# Antibody changes against a Bacteroidota carboxypeptidase-like regulatory domain

A tryptophan in a loop is the most distinctive residue of this site on the carboxypeptidase-like regulatory domain-containing protein from Bacteroidota. The binder was an antibody Fv. All structures and binding outcomes here were computed, not measured.

Target sequence: MKNIILFIPLFLIGLTGFGQENDVATESAFTVEKENKVKILMPGTGTLKGTVYVLNEKNVIPLAFIDIKNGKQLQANKDGYFEVEVDTGNYEISITSAGYKDLIIKDFRIKWGKELTLKVSLANEKGLRKN

Starting antibody: VH: DVQLQESGPSLVKPSQTLSLTCSVTGDSVTGDAWSWIRKFPGNRLEYMGFVRYNGTTNYNPSLKSRISITRDTSKNQYYLDLNSVTTEDTATYYCANSLFEYWGQGTLVTVSA VL: DIVLTQSPATLSVTPGNSVSLSCRASQSVDDTLHWYQQKSHESPRLLIKYATERMSGIPSRFSGSGSGTDFTLSINSVETEDFGMYFCQQLDLNPYTFGGGTKLEIK

Backbone model:
Amino acid sequence: MKNIILFIPLFLIGLTGFGQENDVATESAFTVEKENKVKILMPGTGTLKGTVYVLNEKNVIPLAFIDIKNGKQLQANKDGYFEVEVDTGNYEISITSAGYKDLIIKDFRIKWGKELTLKVSLANEKGLRKN
Amino acid sequence: DVQLQESGPSLVKPSQTLSLTCSVTGDSVTGDAWSWIRKFPGNRLEYMGFVRYNGTTNYNPSLKSRISITRDTSKNQYYLDLNSVTTEDTATYYCANSLFEYWGQGTLVTVSA
Amino acid sequence: DIVLTQSPATLSVTPGNSVSLSCRASQSVDDTLHWYQQKSHESPRLLIKYATERMSGIPSRFSGSGSGTDFTLSINSVETEDFGMYFCQQLDLNPYTFGGGTKLEIK
């Protein structure tokens, strides 16, 4: 069994609120696009990479903050892309940007010598968002 | 072929620092990490930590307040320092590479008054 | 910490017979489980990496299987040089814990 966790906040909340046939995704989420072995091994680490998008759109969110709790903190670049090498472990990861709902990923496993590529989608916050 | 050899004192008093050296010889030792593992009486193995080729470390959280693993790349040597030892630290200490493929012969360290 | 429980603790076997050694993890480690042999007065020797990948120079009578939480090391037609301790180790989550070992001894 692969330890790839497809963690969708709606899925966890959906255990209590799932059942709307015509629902459009309204919460920030992520998917694991692929898992590869790293080309250059740094022992005891794995690599996390991905791109941050506006939920339900092809537009990227530049400069989103990625906080890997007790690991590393970084920003995605102007193309919404991030890449970081982190010690193996279970992490809580927050991905945030002003005007968007936070994405909190719990128990995300970084595996030895593995590279995980995420697609992250952040939902607009209700209320005042600049155009 | 990679060969590893532990060296250091066989007897350490409680509250002192246990210091060991791992000497690495042979082909292609660059680009790896060098680990310390210990085996207690009763055949229990414990991962202690490693130092990577870039000097960064990974430690068993149970030892993090007492352990230091360092390197001297010019001598191809790696070091274990374990502070404030007690008799519970009596064990055979091994060095090994990052995937624990190559192991030294081990050295017994006894902690006693 | 991920606890690896090896069973049985001791396994007595007549040379020529086949045996299986169990390692069970307290949570999934995917396939990042390794098997070691340690004979008396020797250092550990890596036999199998990533649950199933036999190391170069290890006889084909050794094989590993399993994934997730349940893993098995099999030795077909045990030879006298196979007696000793066998340990599993996970490299999924720090601390990279070992199992308690199985002693393979002559019956």

Numbering runs sequentially along each chain. Antibody residues are marked heavy or light, and unmarked residues belong to the target.

At the start, Trp112 lay against heavy Phe50, heavy Leu99, light Leu91 and light Tyr96. The heavy chain also covered the Met42–Pro43–Gly44 loop and paired with Asp87, while the light chain met Thr88, Gly89, Arg109 and Lys111.

## Heavy Tyr53 to Pro

The complex with heavy Tyr53 changed to Pro was predicted to bind about as tightly as the starting design, which remained the running best. Both residues packed on Met42 from CDR-H2, suggesting that this contact did not need an aromatic ring.

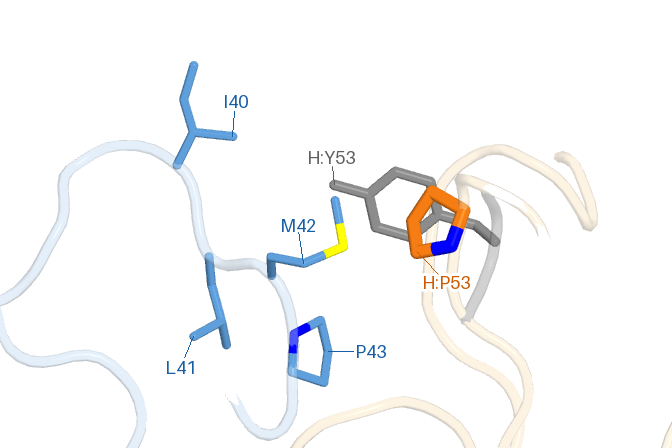
Heavy Tyr53 to Pro near Met42 and Pro43, with the old side chain gray, the new one orange and target residues blue. In every panel, a dashed line is a polar contact in that particular model; the text goes by what most predictions agree on, which may be fewer bonds.

## Heavy Asn58 to Leu, light Asp92 to Val, light Leu93 to Ile

With heavy Asn58 to Leu, light Asp92 to Val and light Leu93 to Ile, the modelled complex seemed more tightly bound, and it became the running best. Heavy Leu58 packed on Asp87, which the asparagine had only grazed. In CDR-L3, light Val92 gave up a salt bridge to Arg109 but packed on Lys111 and formed a backbone-to-backbone hydrogen bond with Trp112. Light position 93 shifted from Gly89 to Thr88 and Lys111, and the backbone of light Asn94 bonded to Thr88. Closer loop packing may have outweighed the lost charge pair, though no single change could be credited.

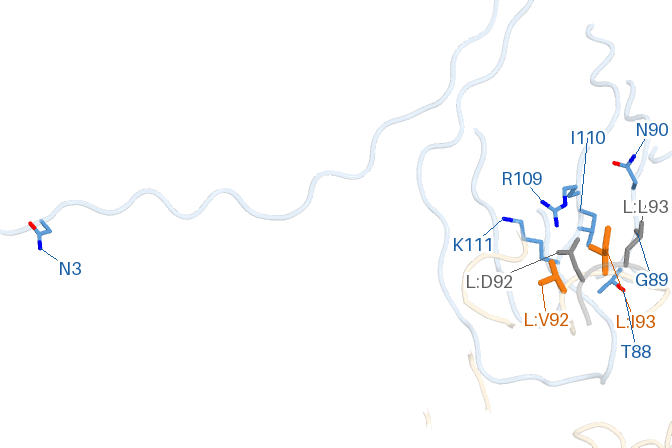
Light Asp92 to Val and light Leu93 to Ile beside Thr88, Gly89, Arg109 and Lys111.

## Heavy Phe50 to Tyr

Our model suggested that heavy Phe50 to Tyr greatly hindered recognition of the target. The phenylalanine had lain against Pro43, Gly44 and Trp112, and the candidate could not be placed reliably. The added hydroxyl may have lacked room or a polar partner there.

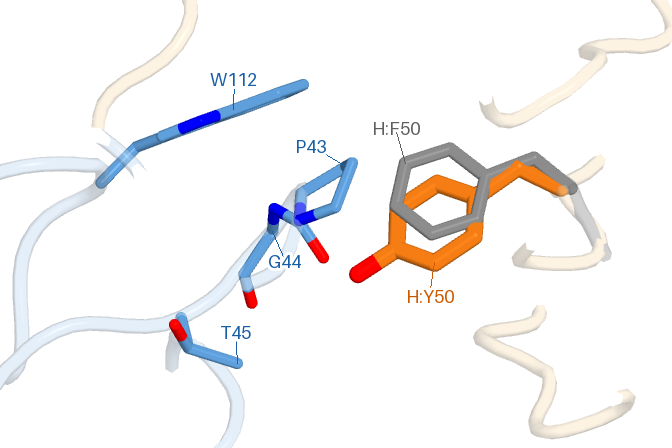
Heavy Phe50 to Tyr, overlaid on the earlier pose near Pro43, Gly44 and Trp112.

## Heavy Arg52 to Val, light Ser28 to Thr, light Leu91 to Tyr

The candidate combining heavy Arg52 to Val, light Ser28 to Thr and light Leu91 to Tyr was predicted to be far looser than the running best, with no dependable pose. Heavy Arg52 had packed on Met42, bonded to the Pro43 backbone and formed a salt bridge with Asp87. Valine can supply neither polar link, making it a likely culprit. The light changes, beside Arg109 and Trp112, may also have contributed.

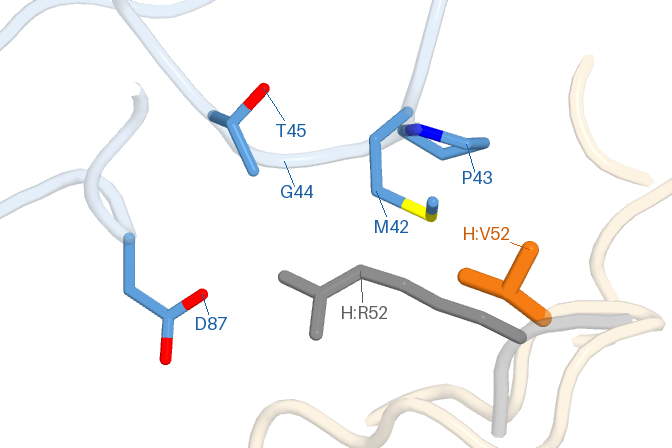
Heavy Arg52 to Val, overlaid on the earlier pose near Met42, Pro43 and Asp87.

## Light Val92 to Gly

Were light Val92 changed to Gly, the target would be held far more weakly, according to the prediction. No trustworthy pose emerged. Glycine removes the side chain that packed on Lys111, and its flexibility may have unsettled the backbone bond to Trp112.

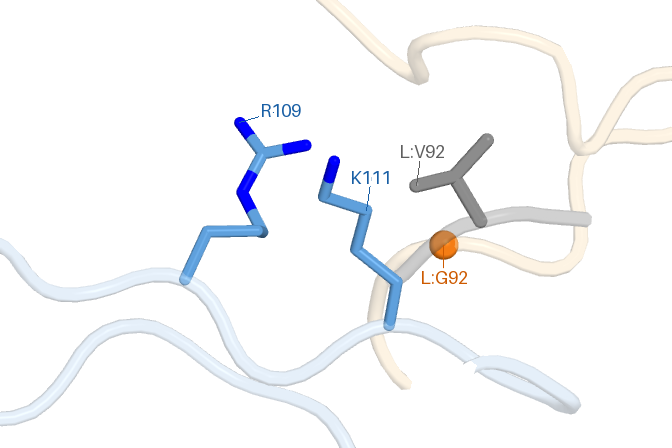
Light Val92 to Gly beside Arg109 and Lys111.

## Light Thr32 to Asn

The complex with light Thr32 changed to Asn was predicted to bind more tightly and became the running best. In CDR-L1, the threonine had made no lasting contact, and the asparagine only brushed Trp112. Light Ile93 also left Thr88, so the contacts did little to explain the gain.

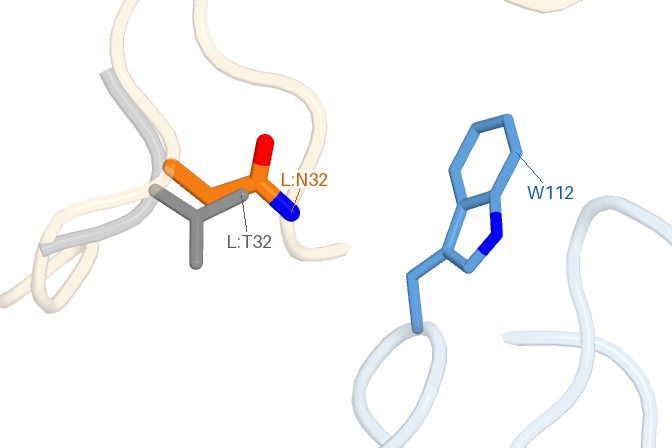
Light Thr32 to Asn beside Trp112.

## Light Ser28 to Thr, Asn94 to Leu and Tyr96 to Leu

With light Ser28 to Thr, Asn94 to Leu and Tyr96 to Leu, the modelled complex seemed more loosely bound. Light positions 28 and 94 kept their backbone bonds to Arg109 and Thr88. Light Leu96 still packed on Trp112 but could not make the tyrosine's hydrogen bond to Thr88, a plausible cost. Contacts gained elsewhere with Arg109 and Lys37 were set against packing lost on Lys111 and Trp112.

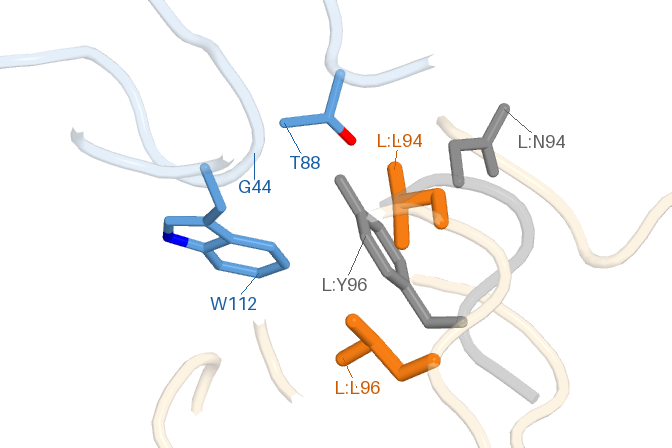
Light Asn94 to Leu and light Tyr96 to Leu near Gly44, Thr88 and Trp112.

## Light Leu91 to Arg

Our model suggested that light Leu91 to Arg hindered recognition. Arginine packed on Trp112 as leucine had, and heavy Arg52 gained a hydrogen bond to the Gly44 backbone. These contacts did not account for the decline.

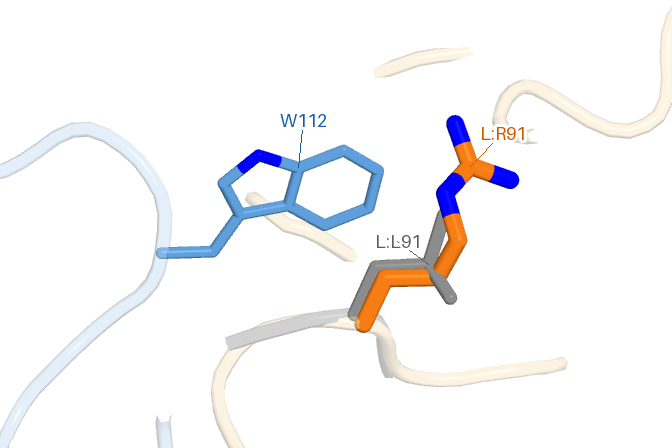
Light Leu91 to Arg beside Trp112.

## Heavy Phe50 to Leu, light Ile93 to His, light Tyr96 to Arg

Heavy Phe50 to Leu, light Ile93 to His and light Tyr96 to Arg together gave a far looser predicted complex, with no reliable pose. Two aromatic rings that had packed on Trp112 were removed, and histidine replaced a nonpolar side chain next to Gly89 and Lys111. Any of the three could have mattered.

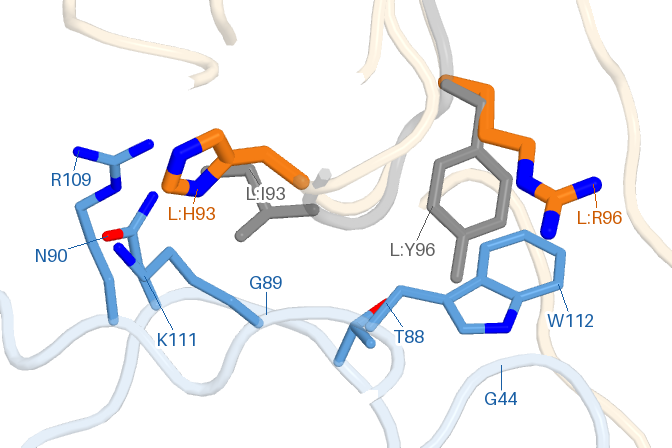
Light Tyr96 to Arg and light Ile93 to His, overlaid on the earlier pose near Thr88, Lys111 and Trp112.

## Heavy Tyr53 to Pro, heavy Phe100 to Tyr, light Leu91 to Arg

With heavy Tyr53 to Pro, heavy Phe100 to Tyr and light Leu91 to Arg adopted, the target was expected to be held more tightly, and this candidate became the running best. Heavy Pro53 grazed Met42, heavy position 100 stayed off the target, and light Arg91 packed on Trp112. Heavy Arg52 and heavy Leu58 both gained contact with Gly44, while heavy Leu99 eased off Trp112. Separately, the proline had been neutral and the arginine unfavorable, so the gain may have come from heavy Tyr100 or from the combination.

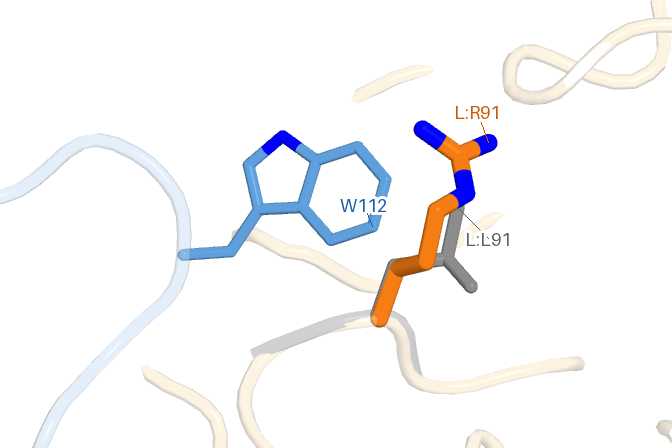
Light Leu91 to Arg next to Trp112.

## Heavy Arg52 to Glu, heavy Ser98 to Val, light Arg91 to Trp

The complex carrying heavy Arg52 to Glu, heavy Ser98 to Val and light Arg91 to Trp was predicted to bind far less tightly, and its pose was uncertain. Glutamate would face Asp87 with a like charge and could not donate the arginine's bonds to the Pro43 and Gly44 backbone. The other changes added bulk near Trp112 and may have compounded the loss.

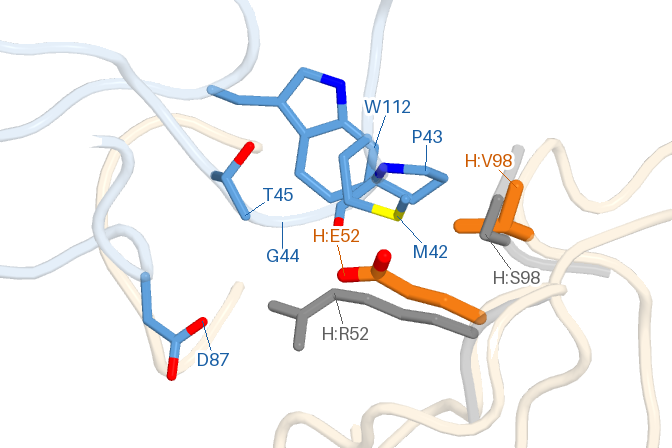
Heavy Arg52 to Glu and heavy Ser98 to Val, overlaid on the earlier pose near Pro43, Asp87 and Trp112.

## Heavy Ala33 to Met

With heavy Ala33 to Met, the modelled complex seemed far more loosely bound. From CDR-H1, alanine had packed on Pro43, and methionine reached Trp112 as well. New contacts formed elsewhere with Met42 and Lys37, but heavy Arg52 lost its bond to Gly44. The longer side chain may have nudged the target out of position.

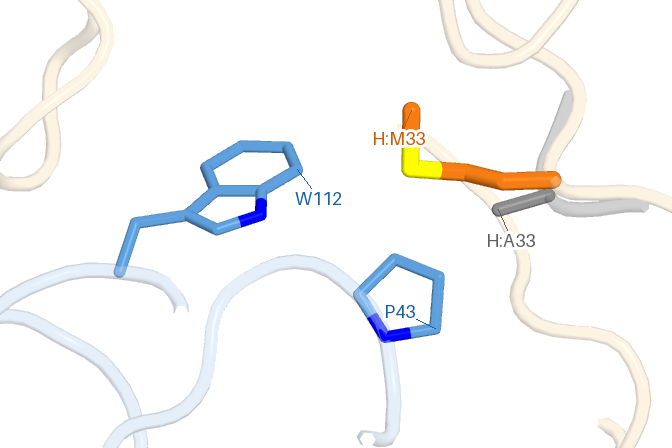
Heavy Ala33 to Met near Pro43 and Trp112, with the old binder overlaid on the new pose.

## Heavy Phe50 to Met, heavy Leu58 to His, light Tyr96 to Ser

Our model suggested that heavy Phe50 to Met, heavy Leu58 to His and light Tyr96 to Ser severely hindered recognition, leaving no credible pose. Both rings beside Trp112 were again removed, along with the leucine that packed on Gly44 and Asp87. Their separate effects could not be told apart.

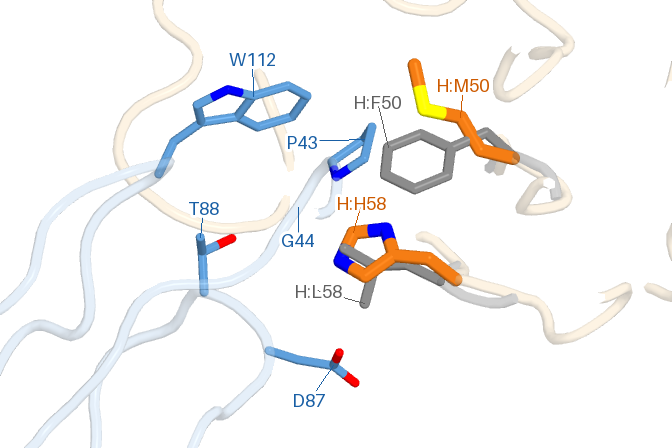
Heavy Leu58 to His and heavy Phe50 to Met, overlaid on the earlier pose near Gly44, Asp87 and Trp112.

## Heavy Leu58 to Val, heavy Leu99 to Pro, light Asn32 to Tyr

The candidate with heavy Leu58 to Val, heavy Leu99 to Pro and light Asn32 to Tyr was predicted to be looser than the running best. Light Tyr32 packed on Lys37, Trp112 and Lys114 and bonded to the Trp112 backbone. However, the shorter heavy Val58 left Gly44 and Asp87, and heavy Pro99 lost a faint touch on Trp112. Heavy Arg52, light Arg91 and light Ile93 also shed contacts, so gains at the edge apparently did not offset losses at the center.

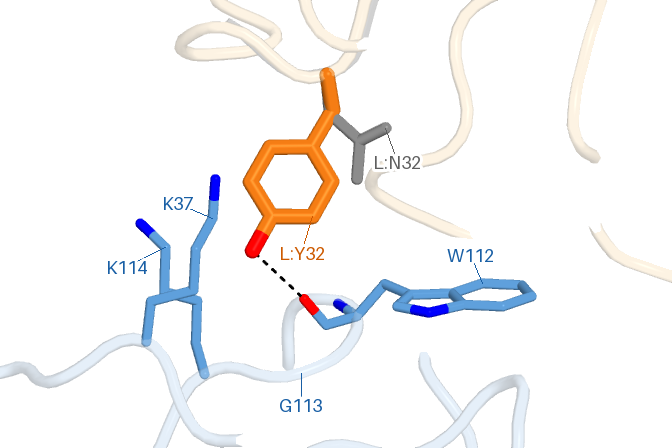
Light Asn32 to Tyr beside Lys37, Trp112 and Lys114.

## Heavy Asn54 to Glu, light Gln27 to Tyr, light Tyr96 to Leu

Were heavy Asn54 to Glu, light Gln27 to Tyr and light Tyr96 to Leu adopted, the target would be expected to be held more weakly. Heavy Glu54 and light Tyr27 made fuller contact with Met42 and Arg109, respectively, though light Ser28 lost its bond to Arg109. Light Leu96 again kept Trp112 but lacked the bond to Thr88, which may have been the common cost in both candidates carrying it.

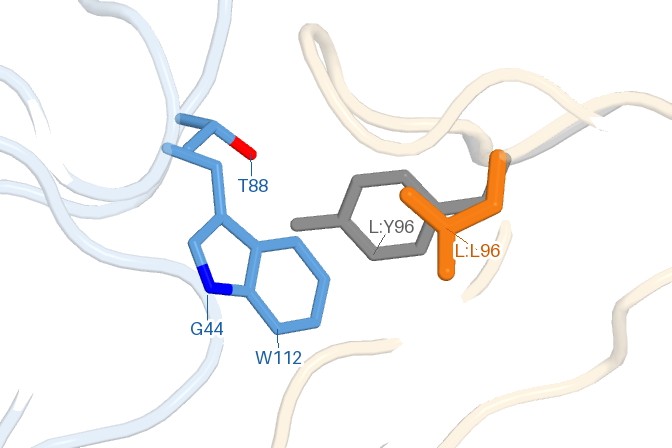
Light Tyr96 to Leu near Gly44, Thr88 and Trp112.

## Heavy Arg52 to Ser

The complex with heavy Arg52 changed to Ser was predicted to bind far less tightly, with no dependable pose. This lone change showed the position's importance directly. Serine is uncharged and was probably too short to link Asp87 with the Pro43 and Gly44 backbone.

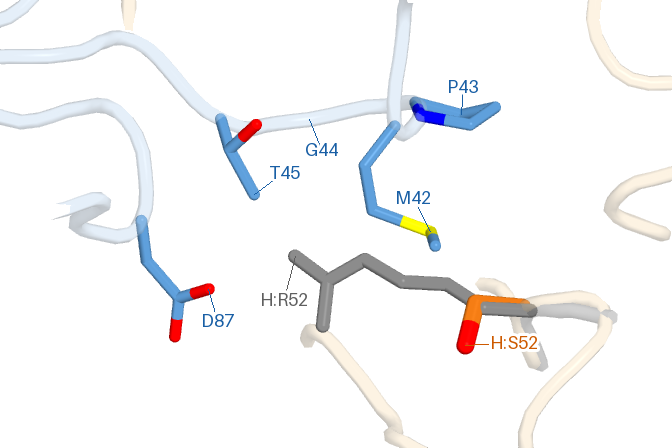
Heavy Arg52 to Ser, overlaid on the earlier pose near Pro43, Gly44 and Asp87.

## Heavy Ala33 to Phe

With heavy Ala33 to Phe, the modelled complex seemed far more loosely bound. Like methionine, the ring touched both Pro43 and Trp112, while heavy Arg52 lost its bond to Gly44. Crowding was again a likely cause.

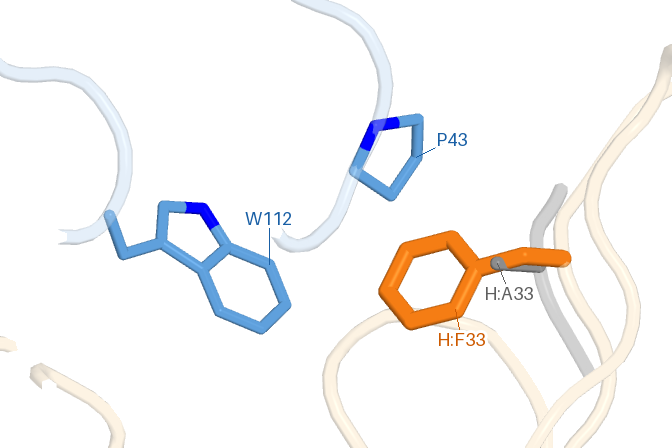
Heavy Ala33 to Phe near Pro43 and Trp112.

## What the target wants from a binder

The best design overall carried heavy Pro53, Leu58 and Tyr100 with light Asn32, Arg91, Val92 and Ile93. It had a confidently modelled interface and was predicted to bind far more tightly than the start.

Final antibody: VH: DVQLQESGPSLVKPSQTLSLTCSVTGDSVTGDAWSWIRKFPGNRLEYMGFVRPNGTTLYNPSLKSRISITRDTSKNQYYLDLNSVTTEDTATYYCANSLYEYWGQGTLVTVSA VL: DIVLTQSPATLSVTPGNSVSLSCRASQSVDDNLHWYQQKSHESPRLLIKYATERMSGIPSRFSGSGSGTDFTLSINSVETEDFGMYFCQQRVINPYTFGGGTKLEIK

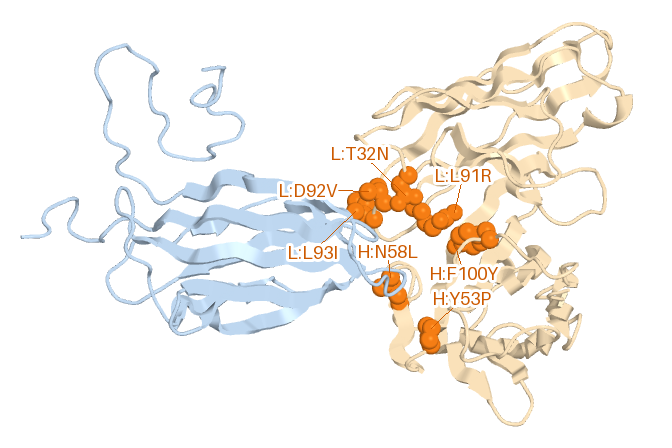
The final complex, with the target pale blue, the binder pale orange and side chains that differ from the start as orange spheres.

On the heavy chain, the predictions favored a long, positive arginine at 52 to join Asp87 and the Pro43–Gly44 backbone. They also favored a plain phenyl ring at 50 against Pro43 and Trp112, and a small alanine at 33. Leucine at 58 suited Gly44 and Asp87, though it was never tested alone.

On the light chain, they favored asparagine at 32 and branched nonpolar side chains at 92 and 93 against Lys111. Tyrosine at 96 appeared to serve both Thr88 and Trp112, although it was only replaced in combinations. Arginine at 91 was favored only alongside other changes.

The predictions argued against replacing heavy Arg52, adding a hydroxyl to heavy Phe50, enlarging heavy Ala33 to methionine or phenylalanine, and placing glycine at light 92. Extra contacts at the rim did not rescue candidates that disturbed the center.